Interviewer: The target is a DUF6916 domain-containing protein from Roseovarius, possibly a single domain of it: MKLTAALFEPHVGEDIIVHLDDGTPFPLKLENVNRATGPTAQGPDTDAADCTVFSLGLAGPPQPVIKALTYPMTLPGHDPIHLFISPHAQDDDATYYNIAVT

The starting binder is a nanobody: EVQLLESGGGLVQPGGSLRLSCAASGRSISRGSSAWFRQAPGKERELVSEIGLDGRTTYADSVKGRFTISRDNSKNTLYLQMNSLKPEDTAVYYCNALGAKGMRFTDYWGQGTLVTVSS

Predicted structure:
Amino acid sequence: MKLTAALFEPHVGEDIIVHLDDGTPFPLKLENVNRATGPTAQGPDTDAADCTVFSLGLAGPPQPVIKALTYPMTLPGHDPIHLFISPHAQDDDATYYNIAVT
Amino acid sequence: EVQLLESGGGLVQPGGSLRLSCAASGRSISRGSSAWFRQAPGKERELVSEIGLDGRTTYADSVKGRFTISRDNSKNTLYLQMNSLKPEDTAVYYCNALGAKGMRFTDYWGQGTLVTVSS
Repeated sequence: MKLTAALFEPHVGEDIIVHLDDGTPFPLKLENVNRATGPTAQGPDTDAADCTVFSLGLAGPPQPVIKALTYPMTLPGHDPIHLFISPHAQDDDATYYNIAVT
Repeated sequence: EVQLLESGGGLVQPGGSLRLSCAASGRSISRGSSAWFRQAPGKERELVSEIGLDGRTTYADSVKGRFTISRDNSKNTLYLQMNSLKPEDTAVYYCNALGAKGMRFTDYWGQGTLVTVSS
């Protein structure tokens, strides 16, 4: 199945559930969807519903920090998908993660 | 608000070793990805090695097996151990660290330290 930016954009502000190796649900808030621009974008422009090159910004608690890995993830109303996520940066309030979809 | 200061560069013969240090002040270097970049004369700046928030490391193919990135959180310092140095490793080496304030991310850069590998 081909993932698109449009799949995620309605869920900005909602949790995506990362399913850890031990089965623990780990909610991360979807903060933004960043569409790719320029020659690497799919289709004739980045406004298309089928934009397939994009990134997701997510926020979770400051601890624990989950390791960079591919996990099953549940988007509300959808079957689980497998995405590579990495911890990007941290402040006192949160750990921020990035998912790059190419 | 993050300041990075590289040190440990110098002149070394081929096959030699150097250890670069990047002392950070302000926020903790452990709160984001950190990296070493280098720029040789007339070339684009290139990624040498990166250490992630979770401690995962990556290396450019040209330095794998010779260079080791590490971070000492108690000293707020990033290191690059460079072994088996070659003339093509000659470059200005830059420390890079990522900081966050909410979803606002800032790349911080040092001023660079020169490494010259020559017989």

Where do they meet?

Designer: Mostly on the target's strands. Numbering sequentially along each chain, the binder's Arg31 and Ser33, in CDR1, form backbone-to-backbone hydrogen bonds with target Gln90 and His88. CDR2 lies against target Pro87, and CDR3 gathers around target Tyr96. All structures and outcomes here are computed predictions, not measurements.

Interviewer: Each trial starts from the best design so far, the incumbent. Is changing the binder's methionine 103 to phenylalanine likely to reinforce the interaction?

Designer: No, it is predicted to stay as is. This CDR3 methionine rests against target Glu31, Gly57 and Tyr96. The ring keeps those contacts and adds target Leu58 and Ala59, but the wider coverage brings no clear gain, so methionine stays.

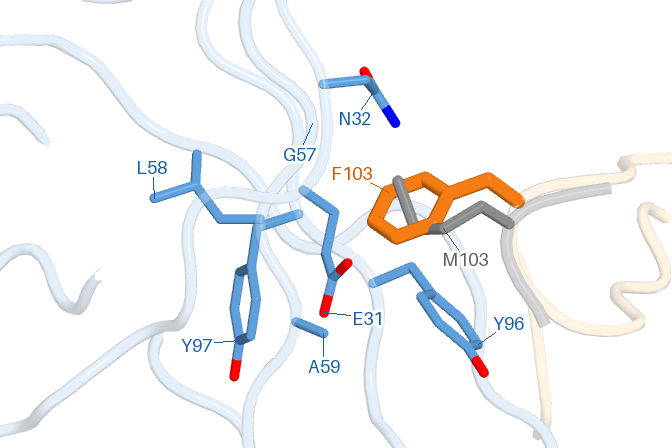
Methionine 103 to phenylalanine, with the old side chain gray, the new one orange, and target residues including Glu31, Ala59 and Tyr96 blue. Dashes in these pictures mark polar contacts in a single prediction; some don't hold up in repeat predictions, and the text doesn't count them.

Interviewer: Suppose someone changes glycine 102 to tyrosine. Is that an upgrade?

Designer: No, a large predicted downgrade. In CDR3, the glycine's backbone hydrogen-bonds to target Asp91, while the variant has no reliable placement. The loop may need glycine's small size or its freedom to adopt unusual backbone angles.

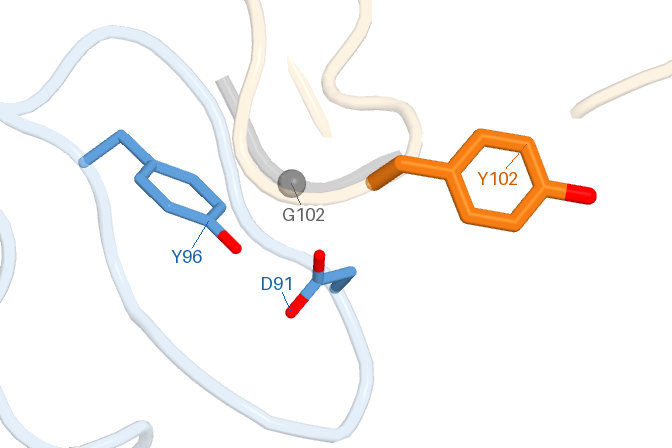
Glycine 102 to tyrosine, beside target Asp91 and Tyr96.

Interviewer: With aspartate 54 to phenylalanine, does the binder hold on more firmly?

Designer: No, far less firmly, by prediction. This CDR2 aspartate touches target Lys67 and Pro87 and hydrogen-bonds to the backbone of target Ala68. The variant's binding position is uncertain, but a phenyl ring cannot make that bond or complement the lysine's charge, which may explain the loss.

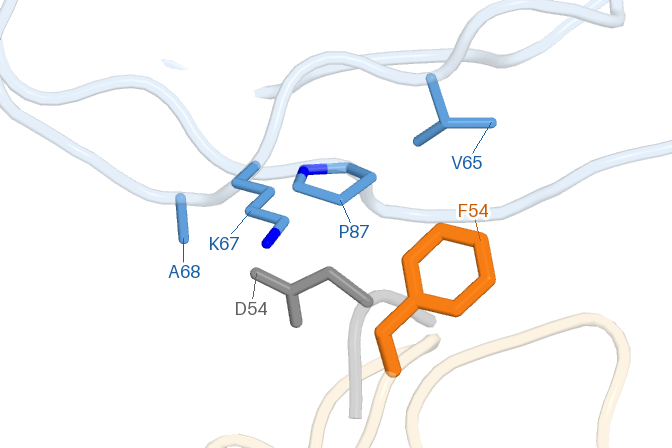
Aspartate 54 to phenylalanine, near target Lys67, Ala68 and Pro87.

Interviewer: How does arginine 31 to tyrosine, with alanine 100 to tyrosine, stack up against the incumbent?

Designer: Far behind it in predicted binding. Besides its backbone bond, binder Arg31 lies against target Gln90 and forms a salt bridge with target Asp92. Binder Ala100, in CDR3, touches target Tyr96. No convincing complex emerges with the tyrosines. Either ring might crowd the interface, and the blame cannot be divided.

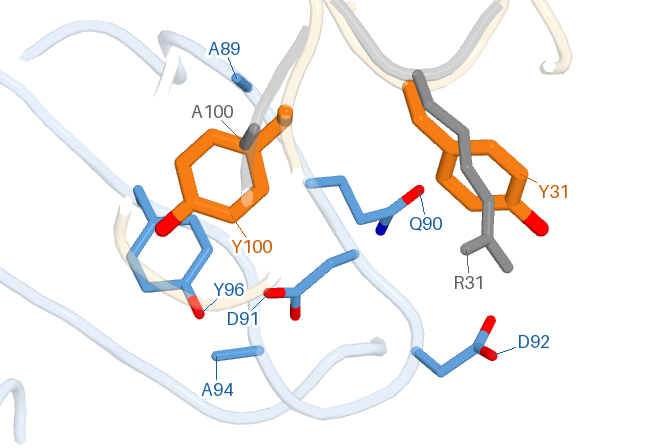
Arginine 31 to tyrosine and alanine 100 to tyrosine, overlaid on the earlier pose near target Gln90, Asp92 and Tyr96.

Interviewer: So if I introduce arginine 31 to glutamate and leucine 98 to proline, does binding go down?

Designer: Yes, predicted binding drops sharply, with no dependable arrangement on the target. Glutamate could repel target Asp92, which arginine attracts. Proline could distort CDR3 where leucine meets target His88 and Ala89. Either or both may be responsible.

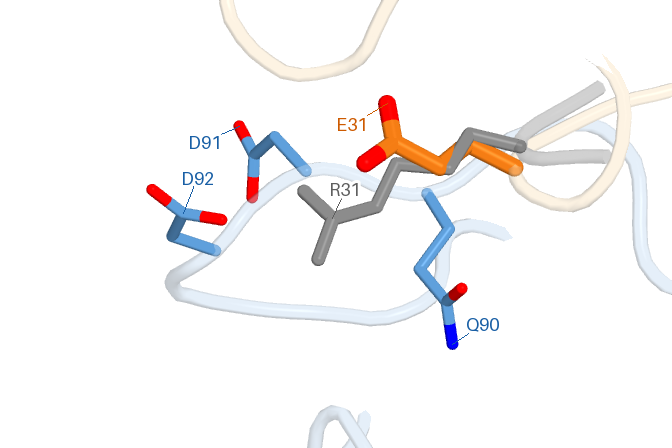
Arginine 31 to glutamate, overlaid on the earlier pose beside target Gln90, Asp91 and Asp92.

Interviewer: Describe the change in predicted affinity from arginine 31 to glycine with methionine 103 to phenylalanine.

Designer: Predicted affinity holds steady, and the incumbent stays. Glycine keeps the backbone bond to target Gln90 but gives up the salt bridge and side-chain packing. Phenylalanine again adds target Leu58 and Ala59, while binder Leu98 loses target Ala89 and binder Ala100 loses target Tyr96. Gains may offset losses, or the arginine side chain may contribute little.

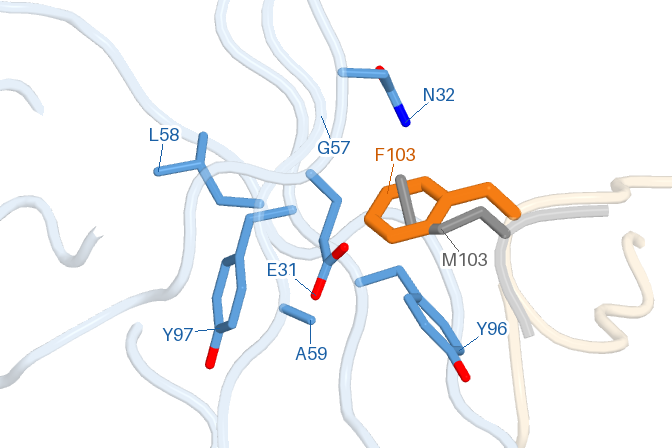
Methionine 103 to phenylalanine, among target Glu31, Leu58, Ala59 and Tyr96.

Interviewer: Is the interaction likely to be reinforced by glycine 32 to tryptophan with leucine 53 to tyrosine?

Designer: No, it is predicted to be severely undermined. Binder Gly32, in CDR1, only grazes target His88 and Ala89, while binder Leu53, in CDR2, nestles among target Val65, Pro87, Ala89 and Gln90. The variant cannot be placed with confidence, perhaps because there is too little room for the added rings.

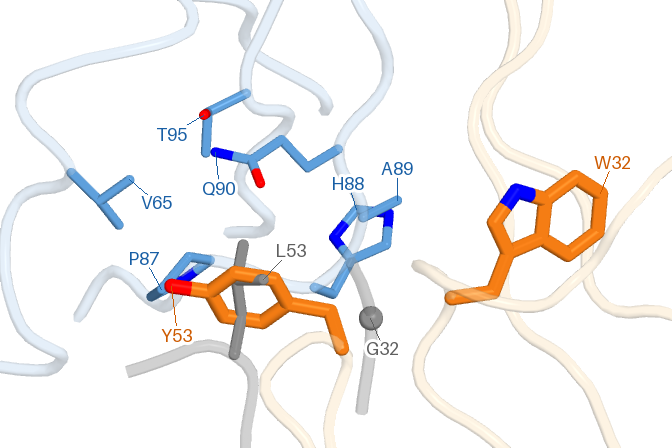
Glycine 32 to tryptophan and leucine 53 to tyrosine, near target Val65, Pro87, His88 and Ala89.

Interviewer: Suppose I change serine 33 to proline. Is that an upgrade?

Designer: Yes, a predicted upgrade, and it becomes the incumbent. Proline lacks an amide hydrogen, and the serine's backbone bond to target His88 gives way to packing against that residue. Binder Leu53 also gains target His88 but loses Val65, while binder Asp54 and Leu98 lose target Lys67 and Ala89, respectively. The contacts alone don't explain the gain. Proline may hold CDR1 in a shape that suits this strand.

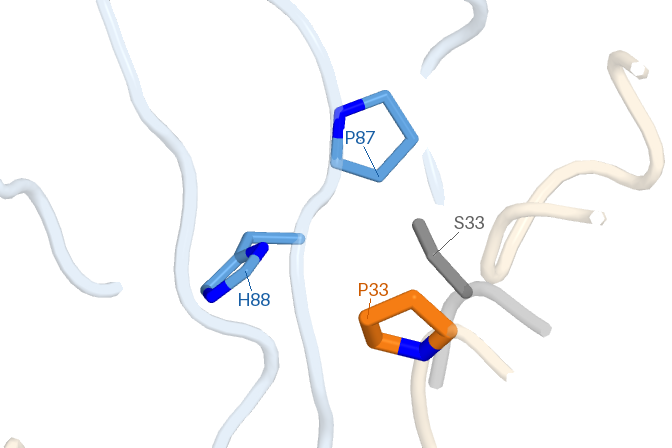
Serine 33 to proline, beside target Pro87 and His88.

Interviewer: Does glycine 102 to phenylalanine, with methionine 103 to leucine, give a firmer hold?

Designer: No, the modelled hold is much weaker. The backbone bond from binder position 102 to target Asp91 survives. However, methionine in this incumbent reaches target Glu31, Gly57, Leu58 and Tyr96, and leucine keeps only Glu31 and Tyr96. Its shorter reach may matter, as may the loss of glycine.

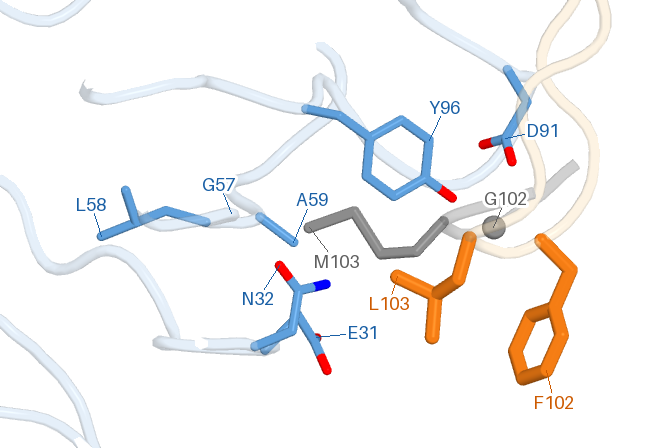
Glycine 102 to phenylalanine and methionine 103 to leucine, near target Glu31, Gly57, Asp91 and Tyr96.

Interviewer: How does glycine 32 to phenylalanine, with leucine 53 to tryptophan, compare with the incumbent?

Designer: It is predicted to fall far behind. The glycine skims target His88 and Ala89, and the leucine lies along target Pro87 through Gln90. This aromatic pair also yields no trustworthy complex. Crowding is again plausible, though neither replacement is isolated.

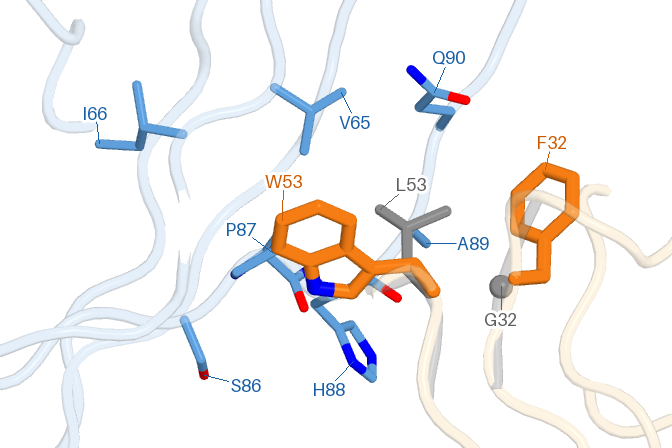
Glycine 32 to phenylalanine and leucine 53 to tryptophan, overlaid on the earlier pose along target Pro87 through Gln90.

Interviewer: If I introduce leucine 98 to alanine and methionine 103 to histidine, does binding go down?

Designer: Yes, computed binding drops steeply, and the binder's placement becomes uncertain. Alanine may be too short to reach target His88 as leucine does. Histidine is more polar and less flexible than methionine, and may fit poorly between target Gly57 and Tyr96. Their effects cannot be separated.

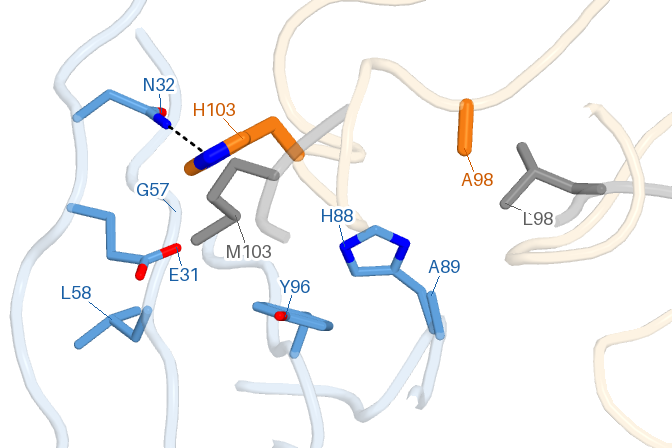
Leucine 98 to alanine and methionine 103 to histidine, near target Glu31, Gly57, His88 and Tyr96.

Interviewer: What happens to predicted affinity with arginine 31 to asparagine?

Designer: Predicted affinity falls. Asparagine preserves both the backbone bond and the packing with target Gln90, but loses the salt bridge to target Asp92. That loss may contribute, although the earlier glycine variant also lacks the bridge and stays level, so it is an incomplete explanation.

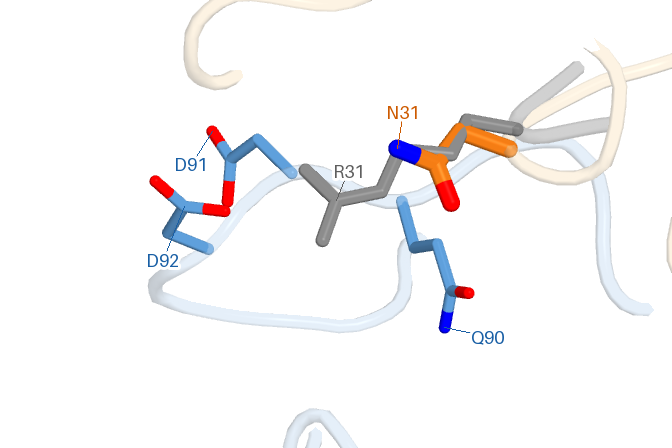
Arginine 31 to asparagine, beside target Gln90, Asp91 and Asp92.

Interviewer: Are methionine 103 to glutamine and phenylalanine 105 to tyrosine likely to reinforce the interaction?

Designer: No, they are expected to undermine it. Glutamine gains hydrogen bonds to target Glu31 and the backbone of target Leu58. Further along CDR3, tyrosine keeps the phenylalanine's contacts with target His88 and Ala89 but loses Tyr96, as does binder Ala100. Burying polar groups means stripping away their water, and the new bonds may not repay that cost and the lost packing.

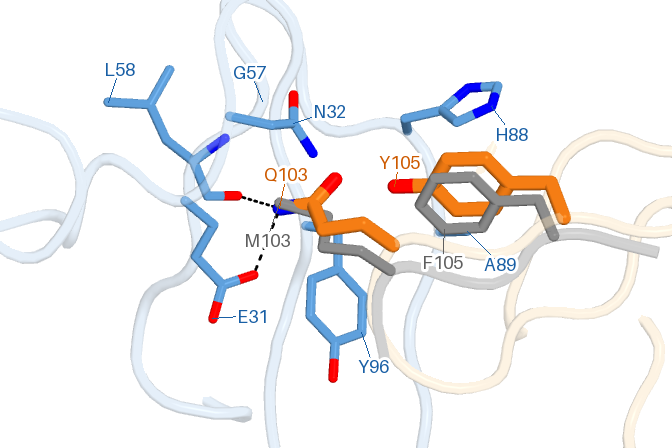
Methionine 103 to glutamine and phenylalanine 105 to tyrosine, near target Glu31, Leu58, His88 and Tyr96.

Interviewer: Suppose the only replacement is glycine 32 to aspartate. Is that an upgrade?

Designer: No, a major predicted downgrade, with no settled binding position. Glycine hardly brushes target His88 and Ala89, so lost contacts don't explain it. Together with the aromatic variants, this suggests that the position needs glycine's compactness or backbone freedom.

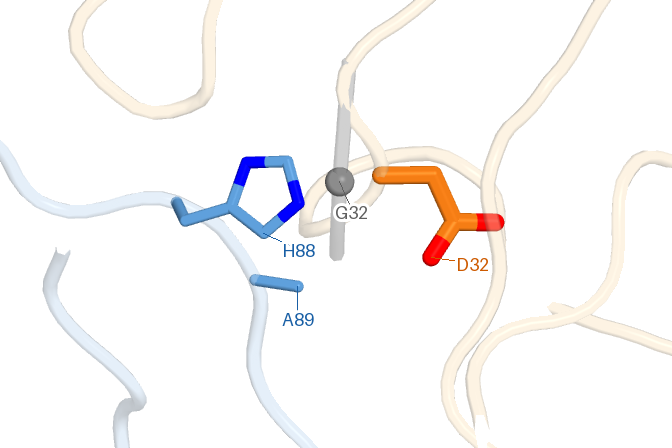
Glycine 32 to aspartate, overlaid on the earlier pose beside target His88 and Ala89.

Interviewer: With threonine 57 to isoleucine and methionine 103 to phenylalanine, does the binder hold on more firmly?

Designer: Yes, more firmly in the prediction, and both join Pro33 in the incumbent. Phenylalanine retains the methionine's contacts and adds target Ala59. Binder position 57, in CDR2, makes no consistent target contact before or after. Since phenylalanine alone is neutral in the starting design, the gain could reflect an indirect effect of isoleucine, a better fit for the ring alongside Pro33, or both.

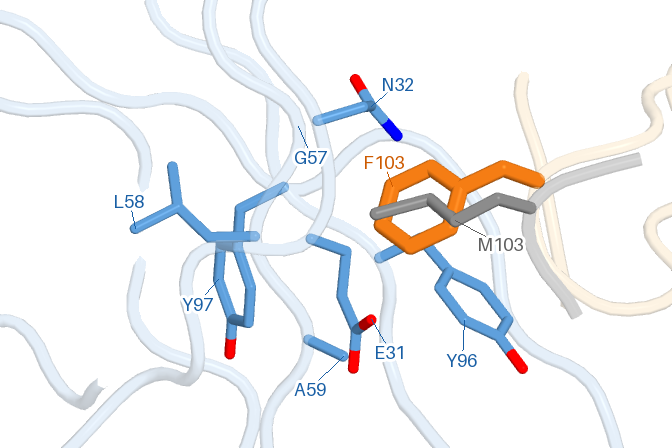
Methionine 103 to phenylalanine, among target Glu31, Gly57, Leu58, Ala59 and Tyr96.

Interviewer: How does arginine 31 to threonine stack up against that incumbent?

Designer: Roughly level in predicted binding, so arginine stays. Threonine keeps the backbone bond and packing with target Gln90 without the salt bridge to target Asp92, which suggests the bridge is dispensable here. Asparagine makes the same contacts yet fares worse in the previous incumbent, a difference the contacts don't explain.

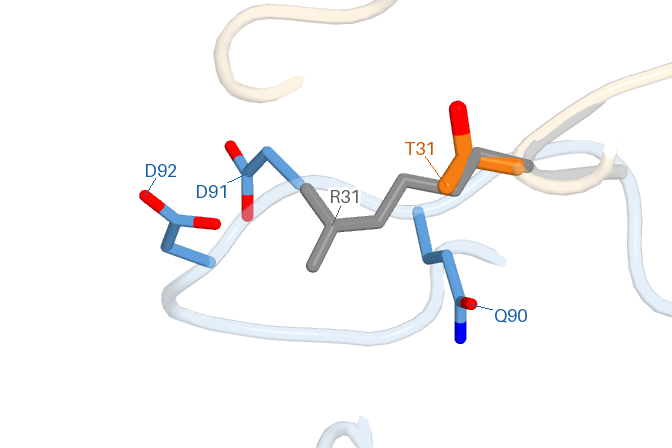
Arginine 31 to threonine, beside target Gln90, Asp91 and Asp92.

Interviewer: So if I introduce arginine 31 to lysine and phenylalanine 103 to leucine, does binding go down?

Designer: Yes, predicted binding drops a long way. Lysine reproduces the arginine's contacts, salt bridge included, and binder Arg27 gains a hydrogen bond to the backbone of target Gln90. Leucine, though, loses target Gly57, Leu58 and Ala59. That makes it the likelier cause, although the trial doesn't isolate it.

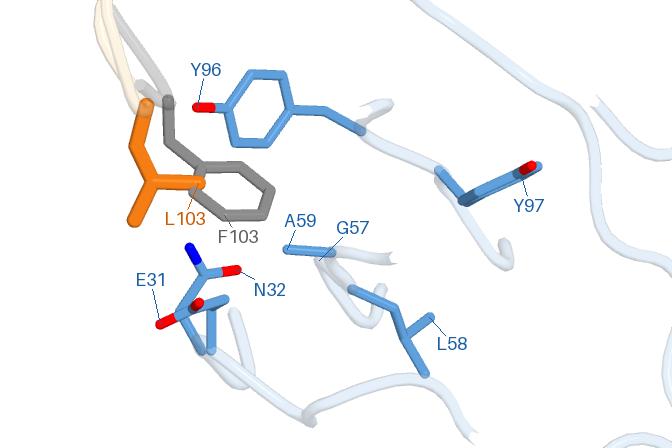
Phenylalanine 103 to leucine, among target Glu31, Gly57, Leu58, Ala59 and Tyr96.

Interviewer: Describe the change in predicted affinity from glycine 102 to phenylalanine with phenylalanine 103 to leucine.

Designer: Predicted affinity falls sharply. The backbone bond to target Asp91 persists, and binder Arg31 gains packing against target Asp92, but leucine again reaches only target Glu31 and Tyr96. A ring at binder position 102 apparently cannot stand in for one at 103, and may do harm of its own.

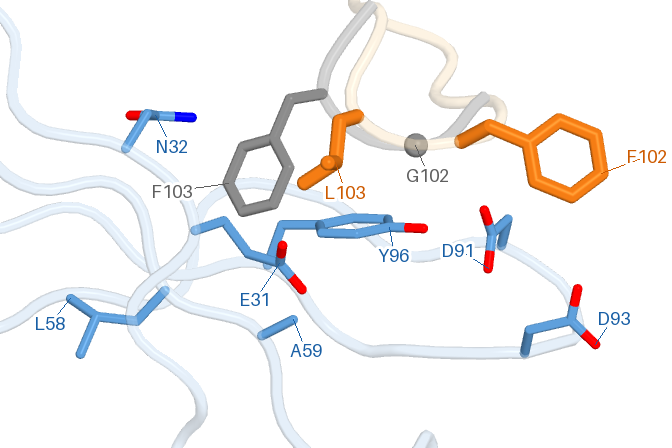
Glycine 102 to phenylalanine and phenylalanine 103 to leucine, near target Glu31, Ala59, Asp91 and Tyr96.

Interviewer: Which design comes out best overall?

Designer: The one carrying serine 33 to proline, threonine 57 to isoleucine and methionine 103 to phenylalanine. It is predicted to bind better than the start, with a confidently modelled interface. Its sequence is: EVQLLESGGGLVQPGGSLRLSCAASGRSISRGPSAWFRQAPGKERELVSEIGLDGRITYADSVKGRFTISRDNSKNTLYLQMNSLKPEDTAVYYCNALGAKGFRFTDYWGQGTLVTVSS

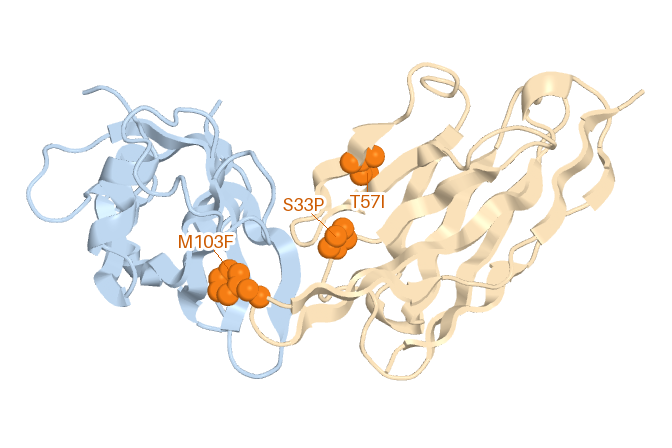
The whole final complex, with the target pale blue, the binder pale orange, and the side chains that differ from the start as orange spheres.

Interviewer: What does this target want from a binder?

Designer: The predictions favor a close fit along the target strand from Pro87 to Asp91. In CDR1, that means glycine at 32, proline at 33 against target His88, and a backbone bond from 31 to target Gln90. Arginine suits that position and threonine does about as well, while asparagine does worse. In CDR2, they favor leucine at 53 along the strand and aspartate at 54 bonded to the backbone of target Ala68. The contribution of binder Ile57 is unresolved.

In CDR3, they favor nonpolar packing: binder Leu98 on target His88, binder Ala100 on target Tyr96, and binder Phe105 on both. Binder Gly102 supplies a backbone bond to target Asp91, and position 103 does best with phenylalanine or methionine, hydrophobic side chains that reach the strand at target Gly57.

They disfavor replacing binder Gly32 or Gly102, or putting phenylalanine at 54. On the less certain evidence of paired replacements, they also argue against leucine or polar residues at 103, aromatics at 53 or 100, proline or alanine at 98, glutamate or tyrosine at 31, and tyrosine at 105.